# Fitting a nanobody to a charged site on an ASCH domain

A surface that mixes acidic, basic and aromatic side chains poses a chemical problem: a binder must cover the nonpolar groups while replacing the water it strips from the charged ones. The site considered here, on an ASCH domain-containing protein from the Patescibacteria group, was such a surface. Every structure and binding outcome below was computed, and none came from an experiment.

Target sequence: MRHKMKLGSVPFNKIASGTKVIESRLYDEKRQAISIGDEIIFCESDNLNNSFNTIVKDLLRHSSFLELFDSQDTSLFGSTSKDELLAEVRQFYSEEDEHKYGVVGIKVEKMI

Starting nanobody: QVQLVESGGGLVQAGGSLRLSCAVSGRVSKNRPLGWFRQAPGKEREFVATIRWYRDITLYADSVKGRFTISRDTAKNMVFLQMNSLKIEDTALYYCAVSRDLDPYFNYRDKEDYYWGQGTQVTVSS

The two are predicted to dock like this:
Amino acid sequence: MRHKMKLGSVPFNKIASGTKVIESRLYDEKRQAISIGDEIIFCESDNLNNSFNTIVKDLLRHSSFLELFDSQDTSLFGSTSKDELLAEVRQFYSEEDEHKYGVVGIKVEKMI
Amino acid sequence: QVQLVESGGGLVQAGGSLRLSCAVSGRVSKNRPLGWFRQAPGKEREFVATIRWYRDITLYADSVKGRFTISRDTAKNMVFLQMNSLKIEDTALYYCAVSRDLDPYFNYRDKEDYYWGQGTQVTVSS
Repeated sequence: MRHKMKLGSVPFNKIASGTKVIESRLYDEKRQAISIGDEIIFCESDNLNNSFNTIVKDLLRHSSFLELFDSQDTSLFGSTSKDELLAEVRQFYSEEDEHKYGVVGIKVEKMI
Repeated sequence: QVQLVESGGGLVQAGGSLRLSCAVSGRVSKNRPLGWFRQAPGKEREFVATIRWYRDITLYADSVKGRFTISRDTAKNMVFLQMNSLKIEDTALYYCAVSRDLDPYFNYRDKEDYYWGQGTQVTVSS
């Protein structure tokens, strides 16, 4: 199955280059439809014509972003600091929604 | 099972004001971005305004900036559009919209990212 997701320019380029391999999201209705082996088309949010295809290699479900980030090497999220990762997700997601949905780390590999 | 019901449209003279309302129900987070779009006859649906849950950050199309104000009542799960200094070119079917997911990087111009209401007609006469 094929899914479309958007990324800001920085994480977009990091996944495209392979320096980031896990994208972190709430486990909302859209992410609940994703299975290992599915394709994700990532589009740059400011330029929807800029995109690339990936394959889902793993889905890392946790109850919180803190637990997700503690479960993996920080470099896999494309960062050097777990505190920065936590601060970033707080700009996008409320603690209420984090508790309601849980979180998922989507491990991807760019398709050629 | 997301329902959006717009109201408050009607006929108004140029220079007048209208306030649109939208009630959002069903299985969606109250924290999702909400917005208004419009579609004039023979034209594509276009963005008007959006409001995000975080700090009620707003964004407006250039054509309505300074004249329209978006607001929300999170407790009642409602969004509003105050339209002042209306022009003939504001005549359109106005749609309430809510984000289909909790995507942190959504593009407000991507119409596929929204659930839509049925629309409410605004007609501005000279």

Residues were numbered sequentially along each chain, without an antibody numbering scheme. In the starting model, the binder's CDR3 loop made most of the contacts, while CDR1 reached target Glu29 and Asp97. Each mutant was made from, and compared with, the best design so far, called the baseline.

## CDR3 and its neighbouring loops

Y54F+L102N+Y105E+R109H was predicted to impair binding. In the baseline, binder Tyr105 lay against target Lys6, Leu7, Gly8 and Phe92, and binder Leu102 against target Asp28 and Tyr101. Binder Tyr54 and Arg109 made little or no contact. The mutant could not be placed reliably. Exchanging a packed ring for a carboxylate may have been costly, but that mutation was not tested alone.

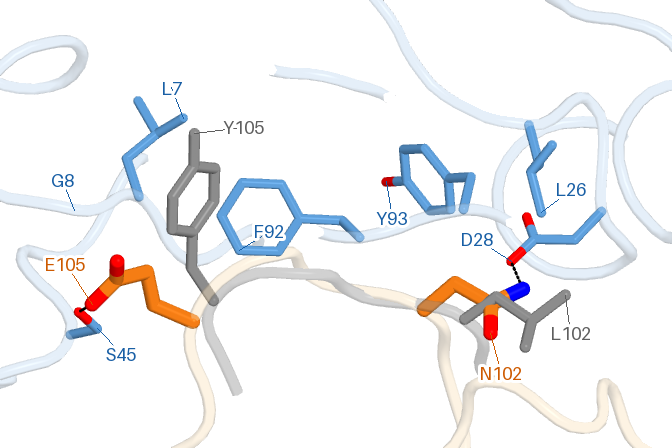
Binder mutations Y105E and L102N are shown with old side chains in gray, new ones in orange, and target residues including Leu7, Asp28 and Phe92 in blue. These views use one predicted model apiece and draw its polar contacts as dashes; the description keeps to bonds found in a majority of the models.

With N31H+W53A+N107F+D113W, predicted affinity fell. Binder Asn31 had hydrogen-bonded to target Asp97, binder Asn107 to the backbone of target Ser45, and binder Asp113 had paired with target Lys6. Binder Trp53 had no persistent partner. No dependable pose emerged, perhaps because rings could not reproduce the bonds of small polar groups.

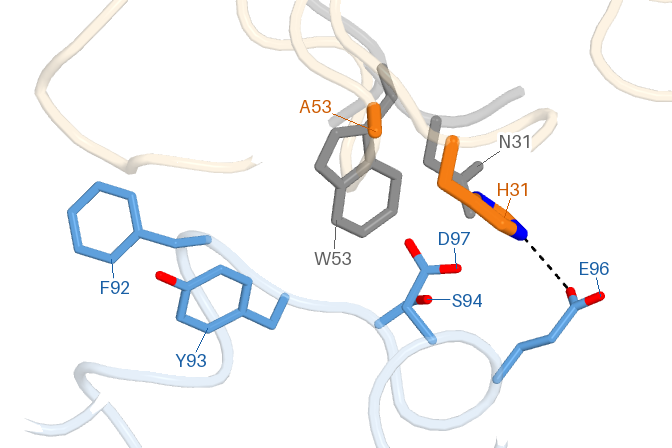
Binder mutations N31H and W53A are shown with target Tyr93, Ser94 and Asp97.

Predicted affinity was lower for L102N+D103P, whose position on the target was uncertain. Besides replacing the binder's leucine, it removed the salt bridge from binder Asp103 to target Arg25. Proline also restricts the backbone and lacks an amide hydrogen, so it may have distorted the loop.

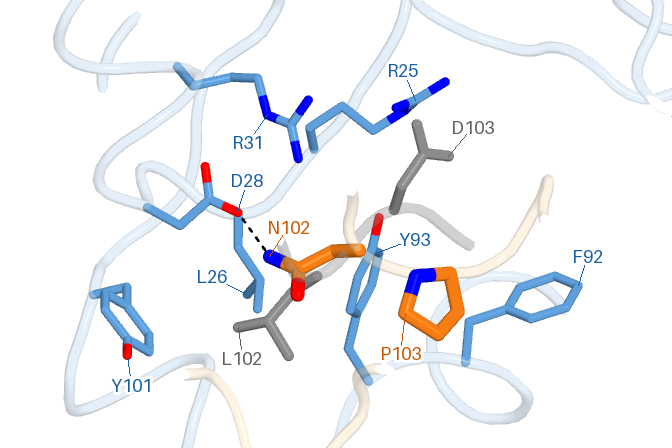
Binder mutations L102N and D103P appear beside target Arg25, Asp28 and Tyr101.

S99L was predicted to improve binding and became the baseline. Neither serine nor leucine at this CDR3 position kept contact with the target. Elsewhere, binder Asp103 gained a salt bridge to target Arg31, while binder Ser29 lost its hydrogen bond to target Asp97 and binder Asn107 its packing against target Lys6. The benefit was presumably indirect, perhaps through the shape of the loop.

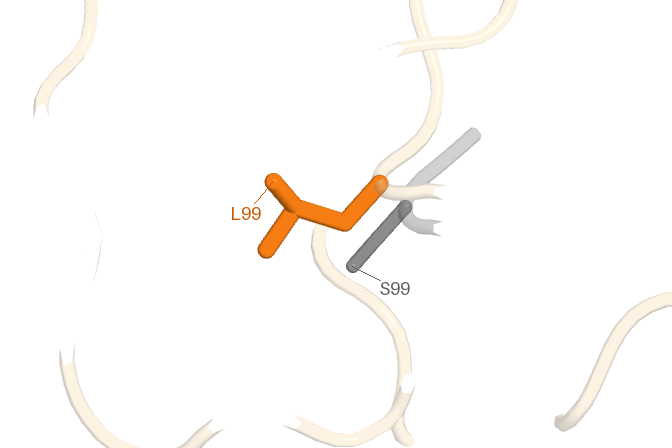
Binder mutation S99L is shown with no target residue near enough to draw.

For L102N+P104Q, predicted affinity fell sharply. Binder Pro104 had nestled against target Arg25, Phe92 and Tyr93, while binder Leu102 touched target Tyr101 and bonded through its own backbone to target Arg31. The mutant gave no trustworthy model. A flexible, polar glutamine was plausibly a poor substitute for a compact ring beside aromatic side chains.

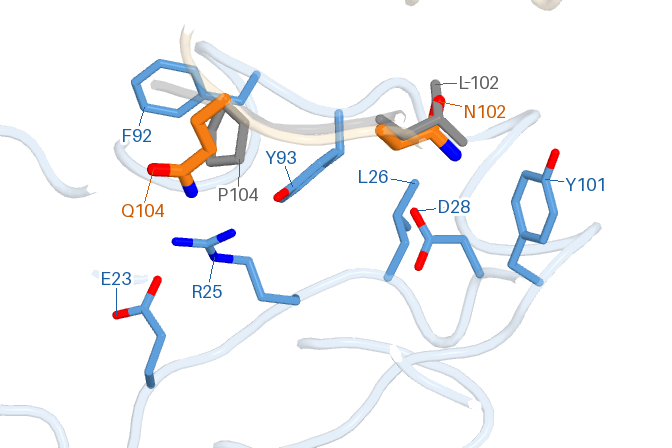
Binder mutations L102N and P104Q are drawn with target Arg25, Phe92, Tyr93 and Tyr101.

## CDR1, CDR2 and the target's aromatic patch

S29R+F106L was predicted to impair binding severely, and no reliable pose was found. Binder Ser29 had no lasting contact in this baseline, and binder Phe106 only grazed target Lys6 and Ser45, so lost contacts explained little. An arginine near target Lys100 might have been repelled.

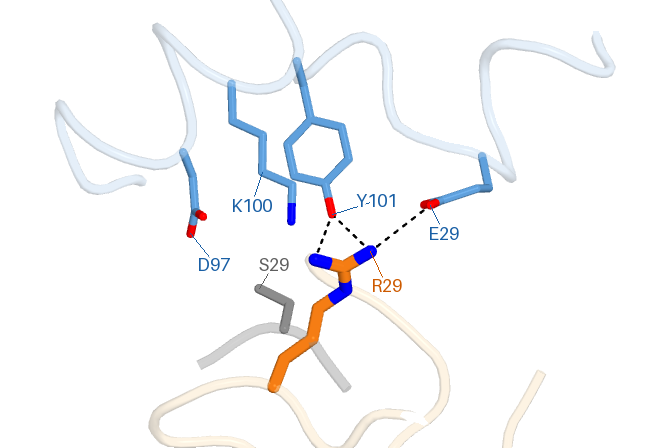
Binder mutation S29R is shown near target Glu29, Asp97, Lys100 and Tyr101.

With S29D+N31S, predicted affinity rose, and both mutations were kept. Binder Asp29 formed a salt bridge with target Lys100 and both packed against and hydrogen-bonded to target Tyr101, although it sat near the like charge of target Asp97. Binder Asn31 had engaged only target Asp97. Serine still bonded to that residue and also reached target Tyr93 and the Ser94 backbone, suggesting that the shorter side chain let CDR1 settle closer. Elsewhere, binder Tyr54 gained packing against target Tyr93, and binder Tyr105 lost a hydrogen bond to target Glu88.

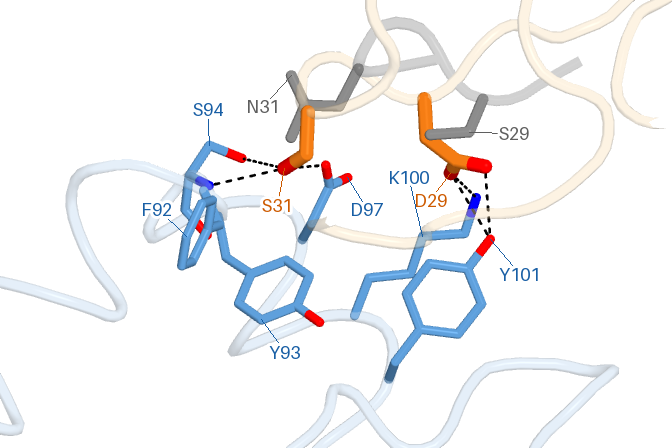
Binder mutations N31S and S29D appear with target Tyr93, Ser94, Asp97, Lys100 and Tyr101.

Predicted affinity was much lower for S31T+P104A, which could not be positioned with confidence. Threonine added a methyl group where binder Ser31 had bonded to target Ser94 and Asp97, and alanine removed the binder's proline ring from target Phe92 and Tyr93. Crowding, lost packing or both could have been responsible.

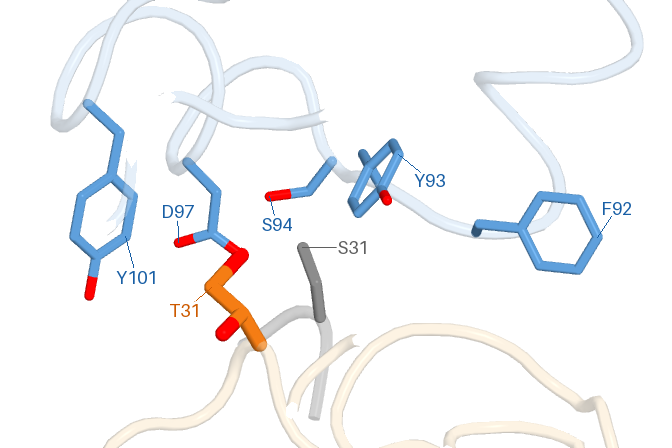
Binder mutation S31T is drawn beside target Tyr93, Ser94 and Asp97.

K30S+Y54F+R55N+R100K increased predicted affinity and became the baseline. At binder position 30, serine traded lysine's salt bridge with target Glu96 for hydrogen bonds to target Ser94 and Glu96. In CDR2, Phe54 lost tyrosine's hydrogen bond to the backbone of target Arg90 but extended its packing from target Tyr93 and Ser94 to Phe92. Binder Asn55 brushed target Arg90 and Gln91, and binder position 100 remained without a steady partner. A closer fit at positions 30 and 54 was a reasonable explanation, though no single mutation could be credited.

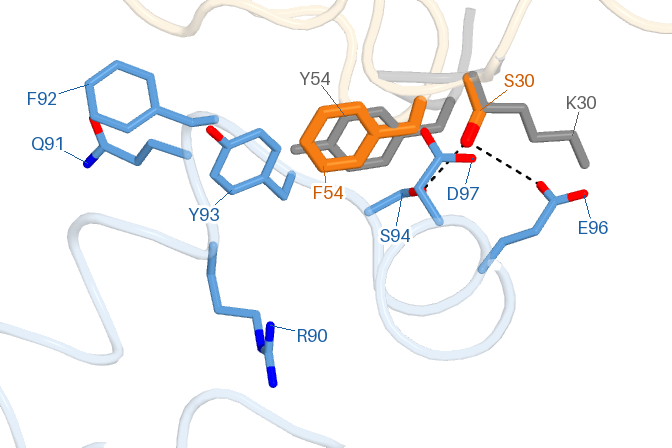
Binder mutations Y54F and K30S are shown with target Arg90, Phe92, Tyr93, Ser94 and Glu96.

With S31K+Y105F, predicted affinity decreased steeply, and the binding mode was unresolved. A long lysine may not have fitted where binder Ser31 met target Tyr93, Ser94 and Asp97, despite the nearby negative charge. Phenylalanine preserved the ring of binder Tyr105, but any cost of losing the hydroxyl could not be separated out.

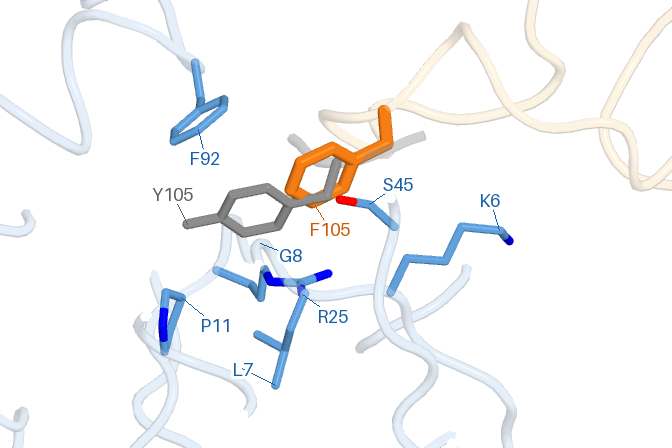
Binder mutation Y105F appears among target Lys6, Leu7, Gly8 and Phe92.

## The charged surroundings of CDR3 and the CDR2 edge

Predicted affinity was higher for L102N+K111L, and the pair was carried forward. Binder Leu102 had rested against target Asp28 and Tyr101. Asparagine lay against target Leu26 and Asp28 and hydrogen-bonded to the latter, as an amide can and a leucine side chain cannot. Binder position 111 had no stable contact before or after, though an indirect contribution remained possible. The earlier losses with L102N may therefore have come from its companion mutations or from the different baselines.

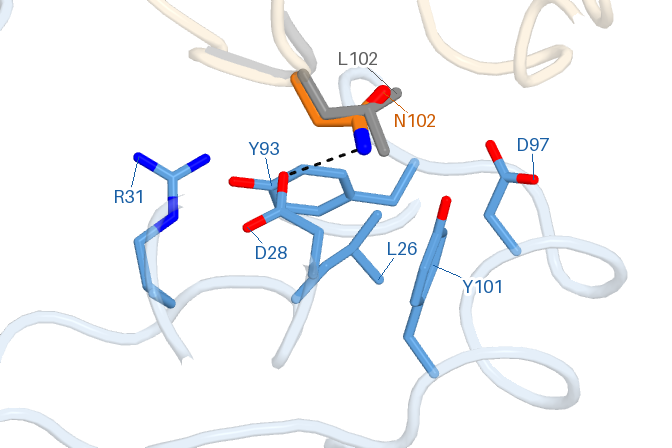
Binder mutation L102N is shown with target Leu26, Asp28 and Tyr101.

D103Q+P104G was predicted to impair binding. Binder Asp103 had formed salt bridges with target Arg25, Lys30 and Arg31, a basic cluster that neutral glutamine only skimmed. Binder Gly104 likewise kept just a faint touch on target Phe92 and Tyr93. New contacts from binder Arg52 to target Phe92 and from binder Asp101 to target Arg31 apparently did not make up for the lost charge and ring.

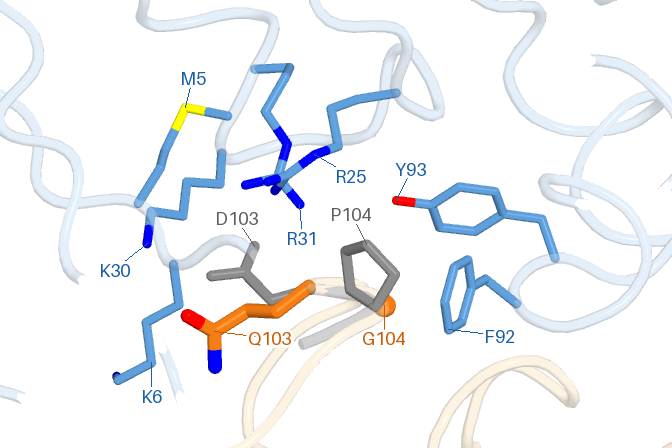
Binder mutations D103Q and P104G are drawn with target Arg25, Lys30, Arg31, Phe92 and Tyr93.

For N55R+D110N, predicted affinity decreased. Binder position 55 moved its hydrogen bond from the backbone of target Gln91 to that of Arg90. Binder Asn110 stayed against target Leu48 but lost aspartate's packing and salt bridge with target Lys6. Since the two side chains are similar in size, the missing charge was a likely cause, although N55R may have contributed.

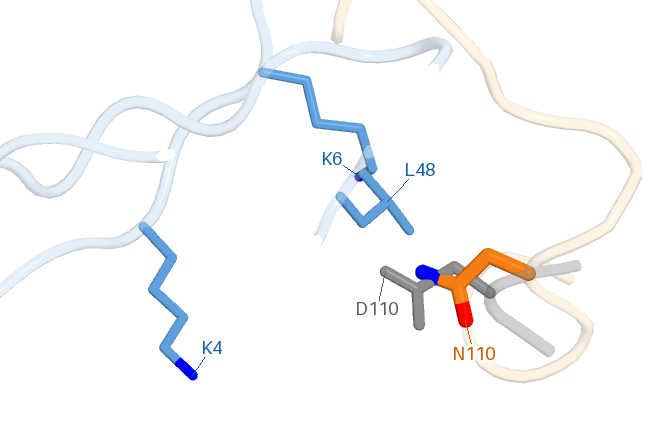
Binder mutation D110N appears beside target Lys4, Lys6 and Leu48.

R52Q+N102K lowered predicted affinity greatly. Binder position 52 made only glancing contact in either form. Binder Lys102 lost the hydrogen bond to target Asp28, yet gained packing against target Tyr101 and a salt bridge with target Glu29, while binder Asp29 ceased to pack against target Asp97. These contacts did not explain so large a loss.

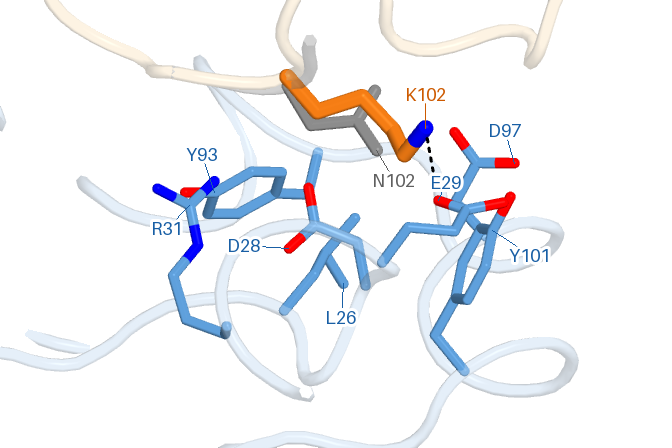
Binder mutation N102K is shown with target Leu26, Asp28, Glu29 and Tyr101.

With S31D+N102M+P104L+Y105V, predicted affinity fell far below the baseline, and no credible pose remained. The mutations put an acid where binder Ser31 had faced target Asp97, removed the amide that bonded to target Asp28, and replaced the CDR3 rings lying against target Phe92. Any of these could have mattered.

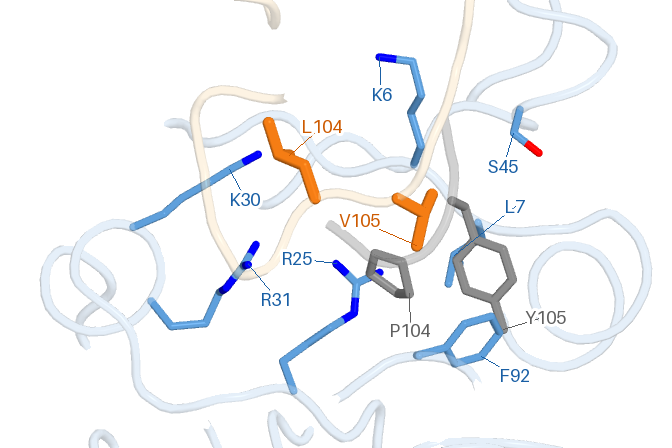
Binder mutations Y105V and P104L are laid onto the earlier design's pose near target Lys6, Leu7, Arg25 and Phe92.

## The flanks and centre of CDR3

R52K+F106T+N107W+D110M was predicted to impair binding strongly. Binder Trp107 kept neither asparagine's bond to the backbone of target Ser45 nor its packing against target Leu48. Binder Met110 still touched that leucine but could not form a salt bridge with target Lys6, which also lost its packing with binder Tyr105. Binder Thr106 had no regular contact. A new bond from binder Lys52 to the backbone of target Gln91 seemed too little to offset this loosened flank.

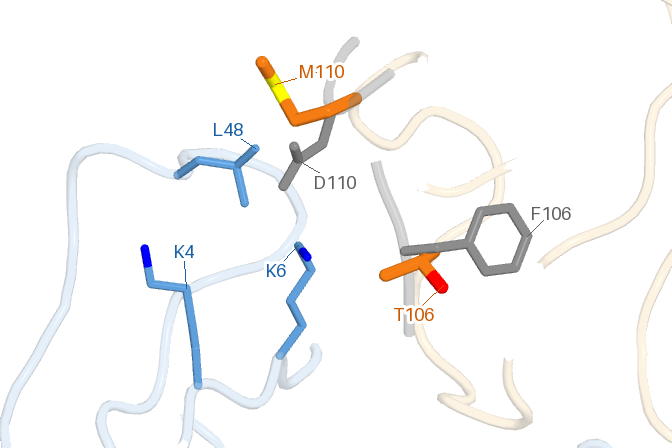
Binder mutations D110M and F106T are drawn with target Lys4, Lys6 and Leu48.

Y114F left predicted affinity essentially unchanged and was not retained. Neither ring at this binder position engaged the target consistently, so the hydroxyl appeared to matter little.

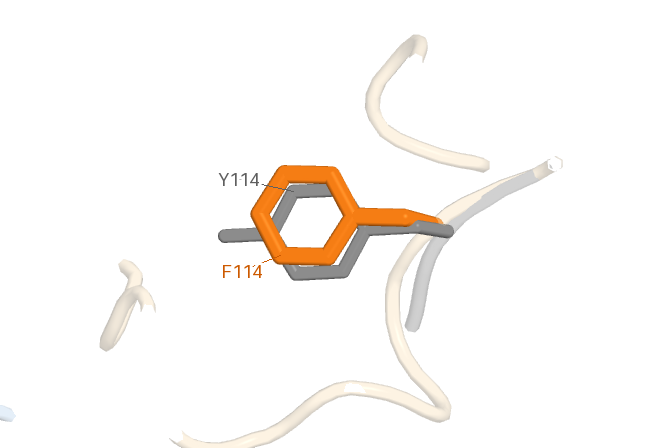
Binder mutation Y114F appears with no target residue close enough to show.

For F54T+D103A+P104A+F106T, predicted affinity was far lower, and the complex could not be modelled reliably. Binder Phe54 and Pro104 had both covered target Phe92 and Tyr93, binder Asp103 had paired with the target's basic cluster, and binder Phe106 had been peripheral. The smaller side chains probably gave up packing and charge pairing together.

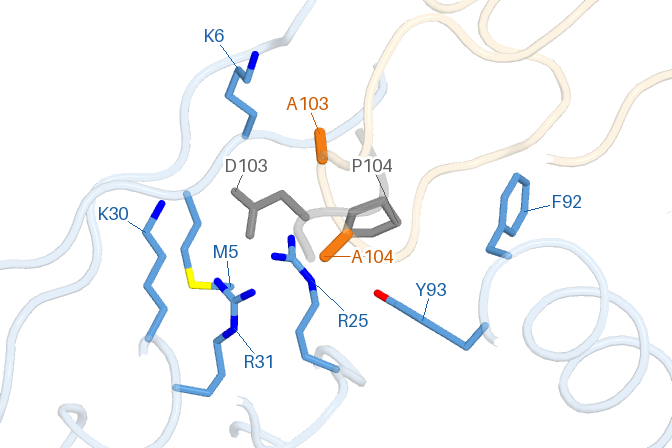
Binder mutations P104A and D103A are shown with target Arg25, Lys30, Arg31, Phe92 and Tyr93.

## The whole interface

The best design was the baseline established by L102N+K111L, carrying S29D+K30S+N31S+Y54F+R55N+S99L+R100K+L102N+K111L in all. Its predicted affinity was much higher than that of the starting nanobody, and its interface was modelled with moderate confidence.

Final nanobody: QVQLVESGGGLVQAGGSLRLSCAVSGRVDSSRPLGWFRQAPGKEREFVATIRWFNDITLYADSVKGRFTISRDTAKNMVFLQMNSLKIEDTALYYCAVLKDNDPYFNYRDLEDYYWGQGTQVTVSS

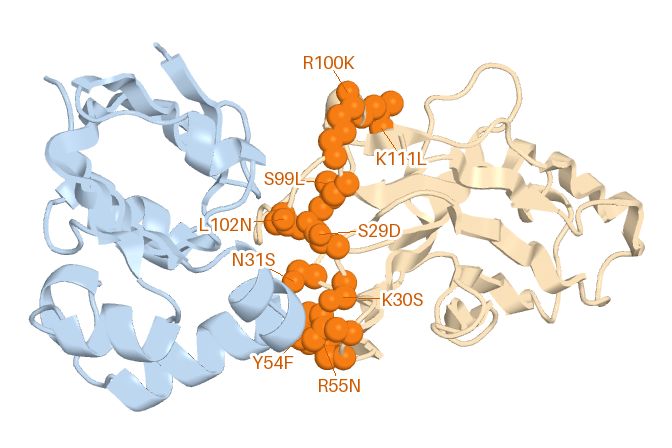
The final complex is shown with the target in pale blue, the binder in pale orange, and side chains that differ from the start as orange spheres.

Because most mutations came in groups, preferences at single positions remained inferences. The predictions favored binder acids opposite target bases: Asp101 at Lys30, Asp103 at Arg25, Lys30 and Arg31, Asp110 and Asp113 at Lys6, and Asp29 at Lys100. They favored the rings of binder Phe54, Pro104 and Tyr105 around the target's Phe92 and Tyr93 patch, with binder Leu99 helping from outside the contact surface. Small hydrogen-bonding side chains suited the rest: serines at binder positions 30 and 31 along target Ser94 to Asp97, and asparagines at binder positions 55, 102 and 107 facing target Gln91, Asp28 and Ser45, respectively.

The predictions disfavored mutants that neutralized binder Asp103 or Asp110, replaced its Pro104 or Tyr105, enlarged its Ser31, or put a bulky aromatic group in place of its Asn107.